# Designing a nanobody against a citrate lyase acyl carrier protein

One glutamate gives this surface its character. It sits on a helix with lysines before and after it in the sequence, a lone acid among bases, and close by runs a strand rich in greasy side chains. A binder here has two different neighbors to satisfy: a charged helix and an oily strand.

The target is the citrate lyase acyl carrier protein from Spirochaetota, possibly only one domain of it. Proteins of this family carry the acyl group while the enzyme splits citrate.

Target sequence: MEFIKSEAGSLESSDCLVSVEPSENFILEIVSTVDKQFHELIINDIKSTIEKFKNQHGISELPLKVKIEDRGALSFALKARVMTALSRSIKR

The glutamate is Glu40, with Lys36 and Lys47 on the same stretch of helix. The strand runs from Ile27 to Ser32.

The binder is a nanobody, a single antibody domain that usually grips its target with three loops, CDR1, CDR2 and CDR3. Numbering is sequential along each chain.

Starting design: QVQLQESGGGLVQAGGSLRLSCVASGRIPSDAVMVWFRQAPGKERKFVAAIRLQILIYAESVKGRFTISRDNAKNTVHLQMNSLKPEDTAVYYCHSGDRETGPKYWGKGTQVTVSS

Here is the predicted structure of the unmutated complex.
């Protein structure tokens, strides 16, 4: 399966911008203004979404860099933006 | 019993670069969260960057300038600091913490001073 650069979301208040690009190894990069205690929740949301994507496509290794610039997105928005960006990264 | 030792701090002019290292003197799980914090004089300790496996987290104030990395073979975490600014002046601390249930360790800190 081949991948291309993609994005979803925005840098507006209460949103997040998710950027995806091909990478030799999986990398998750998060830029956030929230307190450290919320990092675990954000990470759990992202990880569950990535695992769902991998399962839907039968992927064991994800050769992508996923970058998330969070502006205080709610959990459902964060998950939706991540899934959308990942789905858009699939080359047709 | 793990001890963390930071190194690589020093005096540098604005726009310069420094590379900090944090070496552990004991076994740290490869999936442990390694964190850099910094504390300026008279200020609260602030989050800078964290790494766990393939997950990297950065404070907004350092994005695009700092890069965290980990060398499991050398039991070392690095913080590459580029485009340094006077406001980056602080003591930088390495922290190893697992989730809520794991042991937590702090280094003694290394001073970074950025002159204008």
């Amino acid at each position: 399966m081949e991948f291309i650069k993609s994005e979803a979301g925005s840098l507006e208040s209460s949103d997040c911008l998710v950027s995806v690009e091909p990478s030799e190894n999986f990398i998750l990069e998060i830029v956030s203004t929230v307190d450290k205690q919320f990092h675990e929740l954000i990470i759990n949301d992202i990880k569950s979404t990535i695992e769902k994507f991998k399962n839907q496509h039968g992927i064991s290794e994800l050769p992508l860099k996923v970058k998330i610039e969070d502006r205080g997105a709610l959990s459902f928005a964060l998950k939706a933006r991540v899934m959308t960006a990942l789905s858009r990264s699939i080359k047709r | 019993q793990v001890q963390l030792q930071e190194s690589g701090g020093g005096l540098v002019q604005a726009g310069g670069s420094l590379r900090l290292s944090c070496v552990a003197s004991g076994r740290i799980p490869s999936d442990a969260v390694m964190v850099w914090f910094r504390q300026a004089p008279g200020k609260e300790r602030k989050f800078v960057a964290a790494i766990r496996l393939q997950i990297l987290i950065y404070a907004e104030s350092v994005k695009g300038r700092f890069t965290i990395s980990r060398d499991n073979a050398k039991n070392t975490v690095h913080l590459q600091m580029n485009s340094l600014k006077p406001e980056d002046t602080a003591v930088y601390y390495c922290h190893s913490g697992d989730r809520e249930t794991g042991p937590k360790y702090w280094g003694k800190g290394t001073q970074v001073t950025v002159s204008s």

No laboratory affinity measurement supports any verdict below; structures and outcomes alike are computed. For the starting design, the modelled complex was too uncertain to say which residues touched the target. Each design below changed the template, meaning the best design so far.

## 1. Leucine in place of Ile57

This replacement, in the binder's CDR2, was expected to hurt binding, so the starting design remained the template. Leucine and isoleucine are equally greasy and equal in size, differing only in where the side chain branches. Neither version gave a trustworthy placement on the target, so no contact can be blamed.

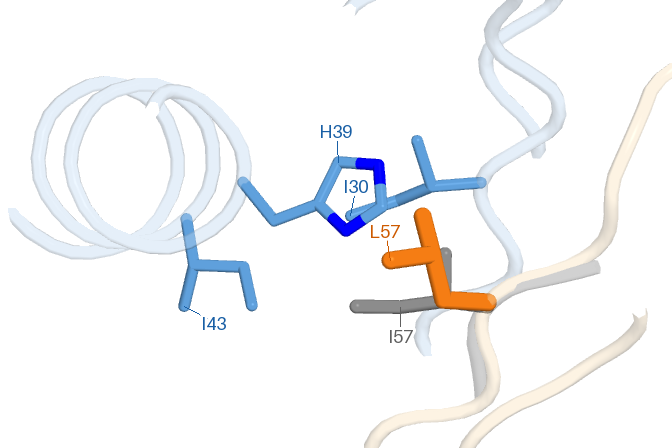
Leucine in place of the binder's Ile57, shown with target residues Ile30, His39 and Ile43; the old side chain is gray, the new one orange and the target's residues blue. Each close-up shows one of several predicted models, with close polar atoms joined by dashes; the text counts only contacts that most of the models share.

## 2. Threonine in place of Ile55, leucine in place of Ile57, lysine in place of Arg99

Together, these three replacements were predicted to destabilize the complex, and the template stayed as it was. Two fell in CDR2 and one in CDR3. Threonine is smaller and more polar than isoleucine, while lysine keeps arginine's positive charge. With no reliable contacts before or after, the harm cannot be assigned to any one of them.

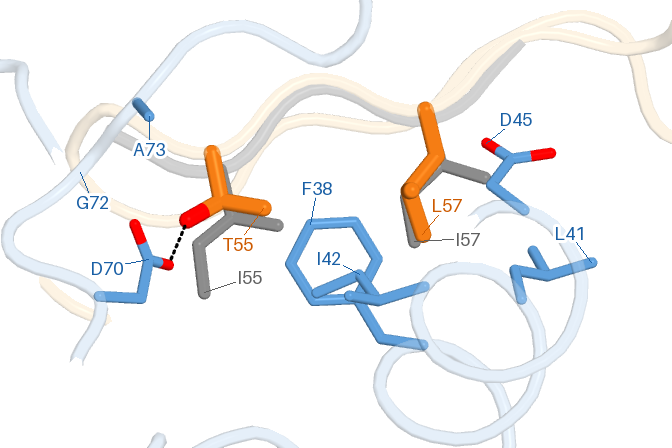
Threonine in place of Ile55 and leucine in place of Ile57, with the old binder laid onto the new pose, near target residues Phe38, Leu41, Ile42, Asp45, Asp70, Gly72 and Ala73.

## 3. Lysine in place of Arg52, methionine in place of Gln54, valine in place of Leu56

This CDR2 trio was predicted to be harmful, and none of it was carried forward. Lysine preserved the charge at 52, methionine exchanged a polar side chain for a greasy one at 54, and valine shortened the side chain at 56. The model still could not settle the binder on the target, which leaves the cause open.

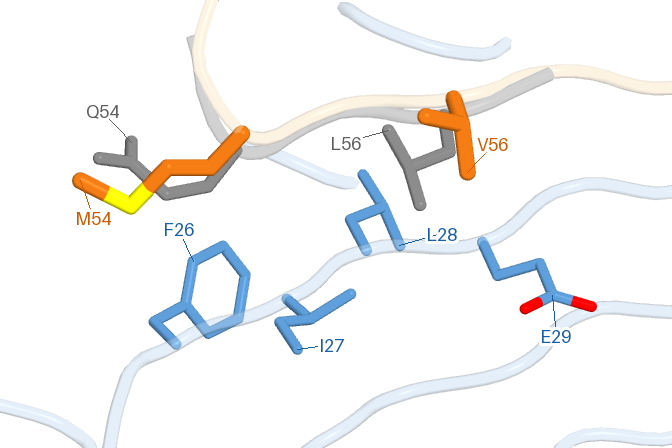
Methionine in place of Gln54 and valine in place of Leu56, with target residues Phe26, Ile27, Leu28 and Glu29.

## 4. Tryptophan in place of Tyr58

Putting tryptophan at the end of CDR2 was expected to weaken binding, and the template was again unchanged. Both side chains are aromatic, but tryptophan is bulkier and lacks tyrosine's hydroxyl. Either difference could matter; without a dependable pose for either version, the contacts cannot say which.

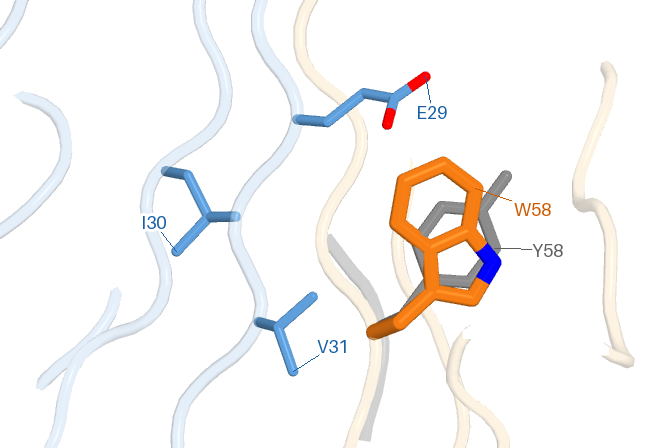
Tryptophan in place of the binder's Tyr58, beside target residues Glu29, Ile30 and Val31.

## 5. Tyrosine in place of Gly97

This replacement in CDR3 was predicted to be helpful, and the design became the new template. Glycine has no side chain to offer. In the new model, Tyr97 hydrogen-bonded to the target's Lys36 and rested against it. A plausible reading is that an aromatic ring with a hydroxyl gave the loop something to hold the lysine with. The earlier pose was too uncertain for a contact-by-contact comparison.

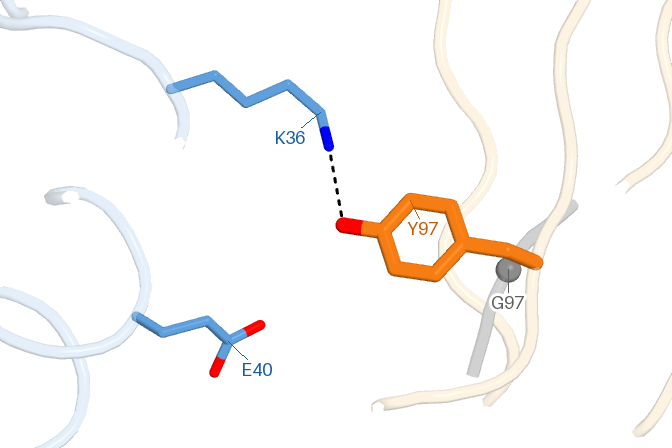
Tyrosine in place of the binder's Gly97, with target residues Lys36 and Glu40.

## 6. Leucine in place of Ile57, on the new template

Repeated in the presence of Tyr97, this replacement was again expected to hurt, and isoleucine was kept. This time the template showed what was at stake: Ile57 nestled against the target's Ile30, His39 and Ile43. With leucine, the confident pose was lost. Since the two residues match in greasiness and size, the likelier inference is that the branching of the side chain matters here.

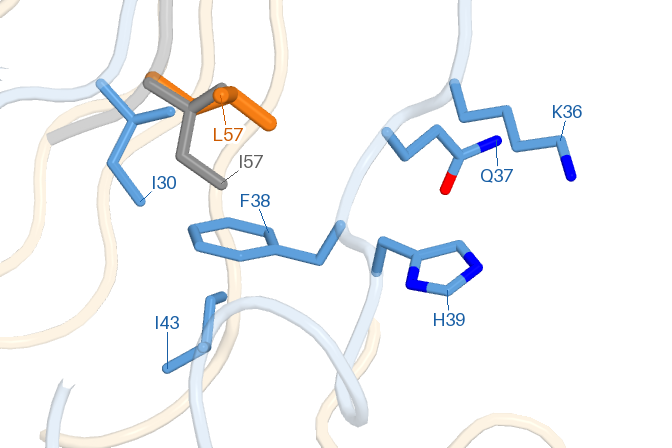
Leucine in place of the binder's Ile57, with target residues Ile30, Lys36, Gln37, Phe38, His39 and Ile43.

## 7. Lysine in place of Arg99

On its own, this CDR3 replacement was predicted to be harmless, with no real change in either direction, so arginine stayed in the template. Neither side chain held a lasting contact with the target. Both carry a positive charge, which probably explains why the swap made so little difference.

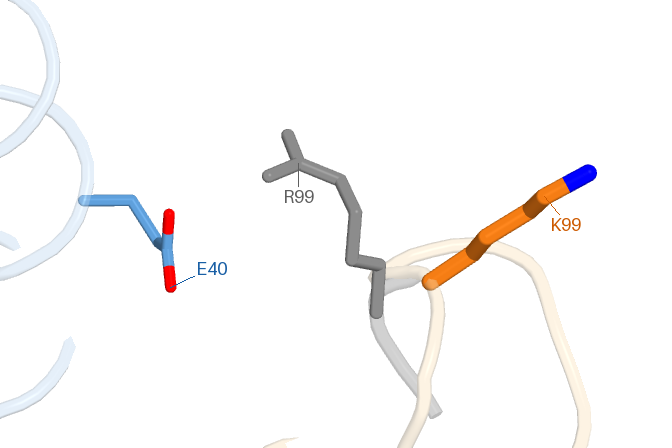
Lysine in place of the binder's Arg99, near target residue Glu40.

## 8. Glutamate in place of Ile55

This CDR2 replacement was predicted to destabilize the complex severely, and it was dropped. In the template, Ile55 lay against Leu28 on the target's strand and Ile43 on its helix, a greasy residue between greasy partners. Glutamate brings a negative charge that those partners cannot satisfy, a likely reason for the large loss. The confident pose disappeared with it.

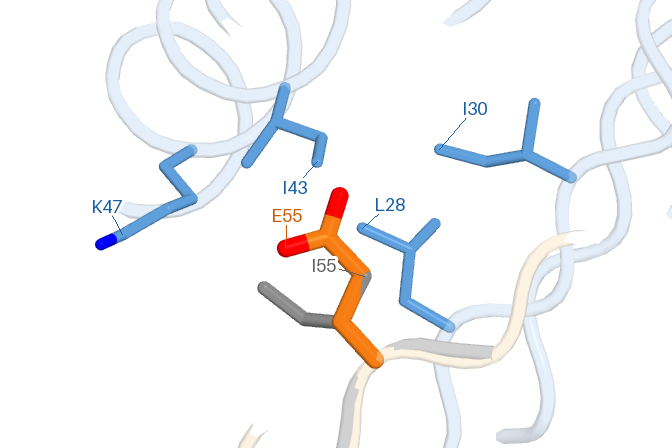
Glutamate in place of the binder's Ile55, laid onto the earlier design's pose, with target residues Leu28, Ile30, Ile43 and Lys47.

## 9. Methionine in place of Arg99

Methionine at this CDR3 position was expected to hurt binding badly, and arginine remained. The template's Arg99 had no steady contact to lose, so the contacts do not explain the size of the drop. One inference is that the positive charge itself was useful, since methionine removes it. The model no longer placed the binder confidently.

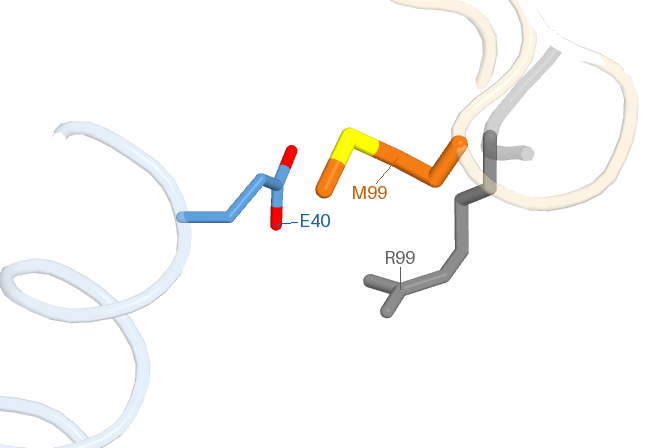
Methionine in place of the binder's Arg99, laid onto the earlier design's pose, near target residue Glu40.

## 10. Asparagine in place of Asp31, methionine in place of Val33, alanine in place of Pro103

This combination was predicted to stabilize the complex, and all three replacements entered the template. The first two are in CDR1, the third in CDR3. None of the original residues held the target steadily, and of the newcomers only Met33 reached it, grazing Glu40. The larger changes came elsewhere: the binder's Arg52 gained a salt bridge with Glu40, while Tyr97 lost its hydrogen bond to Lys36. The new salt bridge may account for the gain, but the three replacements cannot be ranked against one another.

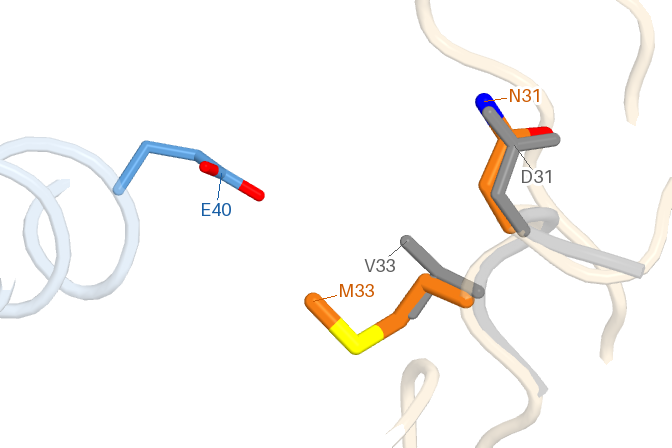
Methionine in place of Val33 and asparagine in place of Asp31, with target residue Glu40.

## 11. Threonine in place of Ile55

Tested alone, threonine at 55 was predicted to be very harmful, and the template kept its isoleucine. Ile55 was still tucked against the target's Leu28 and Ile43. Threonine carries no charge, but it is smaller and more polar, so it probably makes a poorer partner for two greasy residues. Once more the confident pose was gone.

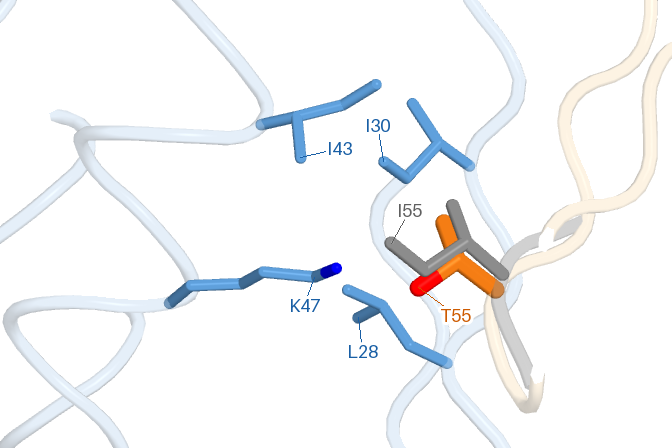
Threonine in place of the binder's Ile55, with target residues Leu28, Ile30, Ile43 and Lys47.

## 12. Isoleucine in place of Arg52

This CDR2 replacement was expected to hurt, and arginine stayed. Arg52 had been paired with the target's Glu40 in a salt bridge. Isoleucine has no charge to offer and made no steady contact of its own. Losing that pairing is the simplest explanation for the poorer prediction.

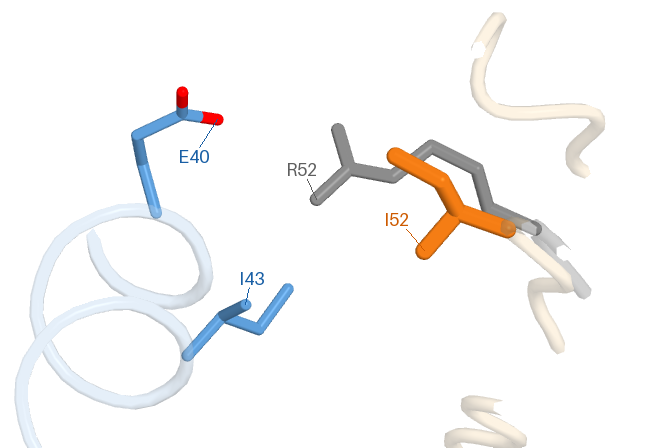
Isoleucine in place of the binder's Arg52, with target residues Glu40 and Ile43.

## 13. Methionine in place of Tyr58

Methionine at the end of CDR2 was predicted to destabilize the complex, so Tyr58 was retained. The tyrosine side chain had leaned on the target's Glu29, and methionine gave that up. The hydrogen bonds between the binder's backbone at 58 and the backbone of Ile30 and Ser32 survived. Nearby, the binder's Gln54 lost its contact with Phe26, and its Glu60 came close to the target's Glu69. Two negative charges brought together may be part of the cost.

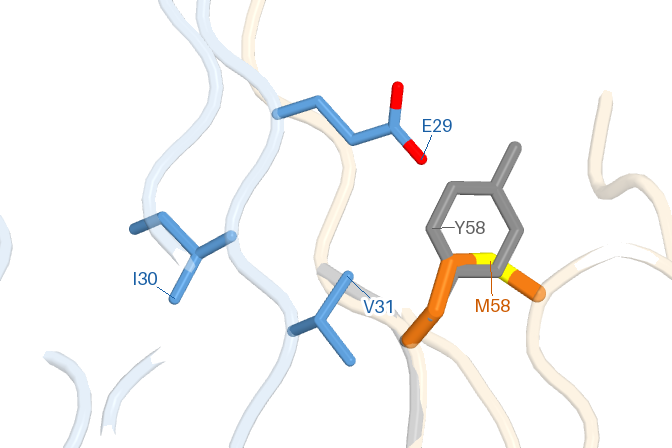
Methionine in place of the binder's Tyr58, with target residues Glu29, Ile30 and Val31.

## 14. Lysine in place of Arg99, on the newer template

In this context the same swap was predicted to be helpful, and Lys99 was carried forward. In the template by this stage, Arg99 formed a salt bridge with the target's Glu40, and lysine formed one too. The shared charge explains why the contact survived, but nothing in the contacts shows why lysine should be better.

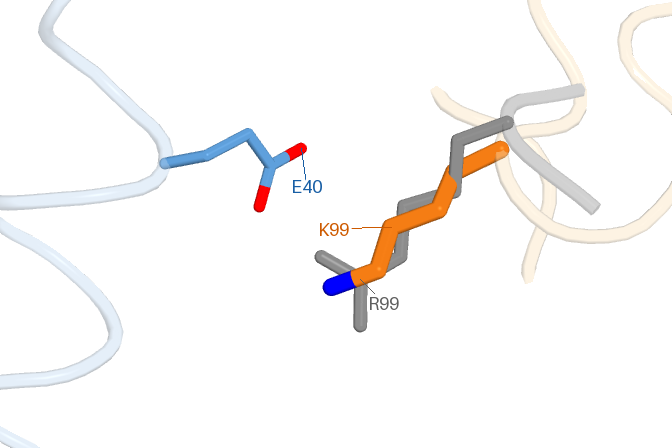
Lysine in place of the binder's Arg99, with target residue Glu40.

## 15. Glutamine in place of Val35

This CDR1 replacement was expected to help, and the design became the template. Val35 had only grazed the target's Lys36, and Gln35 made no steady contact at all. The improvement therefore has no visible source at the interface and is best left unexplained.

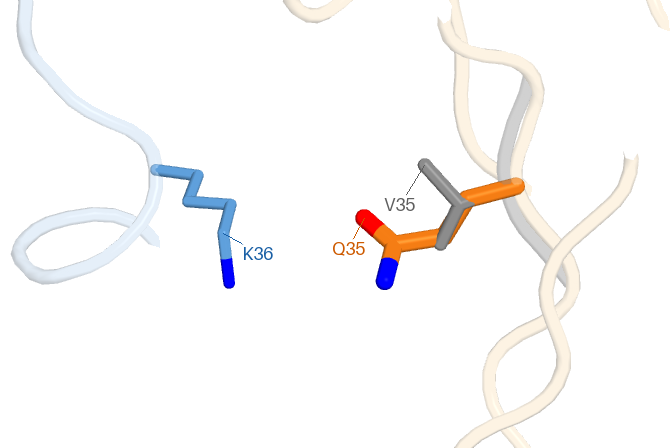
Glutamine in place of the binder's Val35, near target residue Lys36.

## 16. Serine in place of Tyr58

Serine was predicted to be essentially neutral here, and the template kept tyrosine. The small side chain gave up the contact with the target's Glu29, yet the backbone hydrogen bonds with Ile30 and Ser32 remained. The inference is that the backbone pairing matters more at this position than the tyrosine ring does.

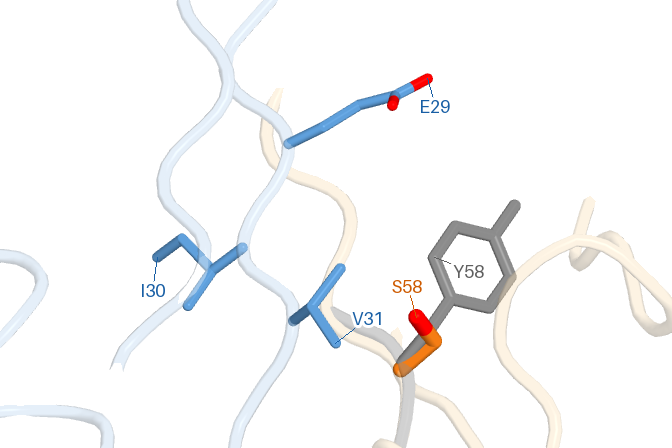
Serine in place of the binder's Tyr58, with target residues Glu29, Ile30 and Val31.

## 17. Serine in place of Ile57

This replacement was predicted to be strongly destabilizing, and isoleucine stayed. Ile57 had been lying against the target's Ile30 and His39; serine, small and polar, only brushed Ile30. Other contacts went as well: the binder's Phe47 with His39, Arg52 with Glu40, and Glu60 with Val31. Loss of a greasy side chain probably began the damage, though the wider losses make its own share hard to judge.

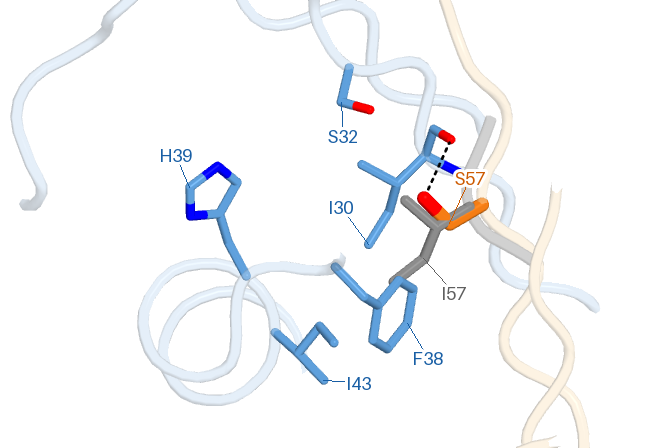
Serine in place of the binder's Ile57, with target residues Ile30, Ser32, Phe38, His39 and Ile43.

## The final design

The best design was the template that came out of the glutamine replacement at 35. It also carried Tyr97, Asn31, Met33, Ala103 and Lys99. It was predicted to bind far better than the starting design, with a confidently modelled interface.

Final design: QVQLQESGGGLVQAGGSLRLSCVASGRIPSNAMMQWFRQAPGKERKFVAAIRLQILIYAESVKGRFTISRDNAKNTVHLQMNSLKPEDTAVYYCHSYDKETGAKYWGKGTQVTVSS

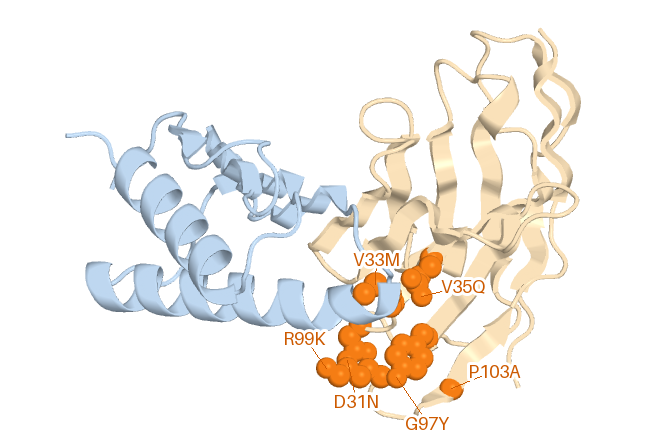
The whole final complex, with the target in pale blue, the binder in pale orange, and the side chains that differ from the start as orange spheres.

## What this target wants from a binder

The predictions favor a CDR2 that lines up with the target's strand. In the final model, the binder's backbone at 54, 56, 58 and 60 hydrogen-bonded with Leu28, Ile30 and Ser32, while Gln54 and Leu56 also touched Phe26 and Glu29. Changes at 54 and 56 were tried only in combination, so their side-chain preferences remain open.

Positions 55 and 57 need greasy side chains, and isoleucine was the best tried at both. Ile55 met Leu28 and Ile43; Ile57 met Ile30 and His39. Glutamate or threonine at 55, and serine at 57, are the replacements to avoid most firmly. Even leucine was unfavorable at 57.

Glu40 calls for positive charge. Arg52 and Lys99 both paired with it in the final model, and removing the charge at either position was expected to hurt. Lysine was at least as good as arginine at 99; at 52 it was tried only alongside other changes.

Position 58 is more forgiving, but not freely so: tyrosine and serine looked similar, while tryptophan and methionine looked worse. The framework contributed too, with Phe37 against Lys36, Phe47 against His39, Glu60 paired with Arg71, and Lys63 paired with Glu69 despite lying near the like-charged Arg71.

Some gains carry less certain lessons. Tyrosine at 97 was favored over glycine, although its early contact with Lys36 was absent from the final model. Glutamine at 35 was favored without a visible reason, and the changes at 31, 33 and 103 were judged only as a group.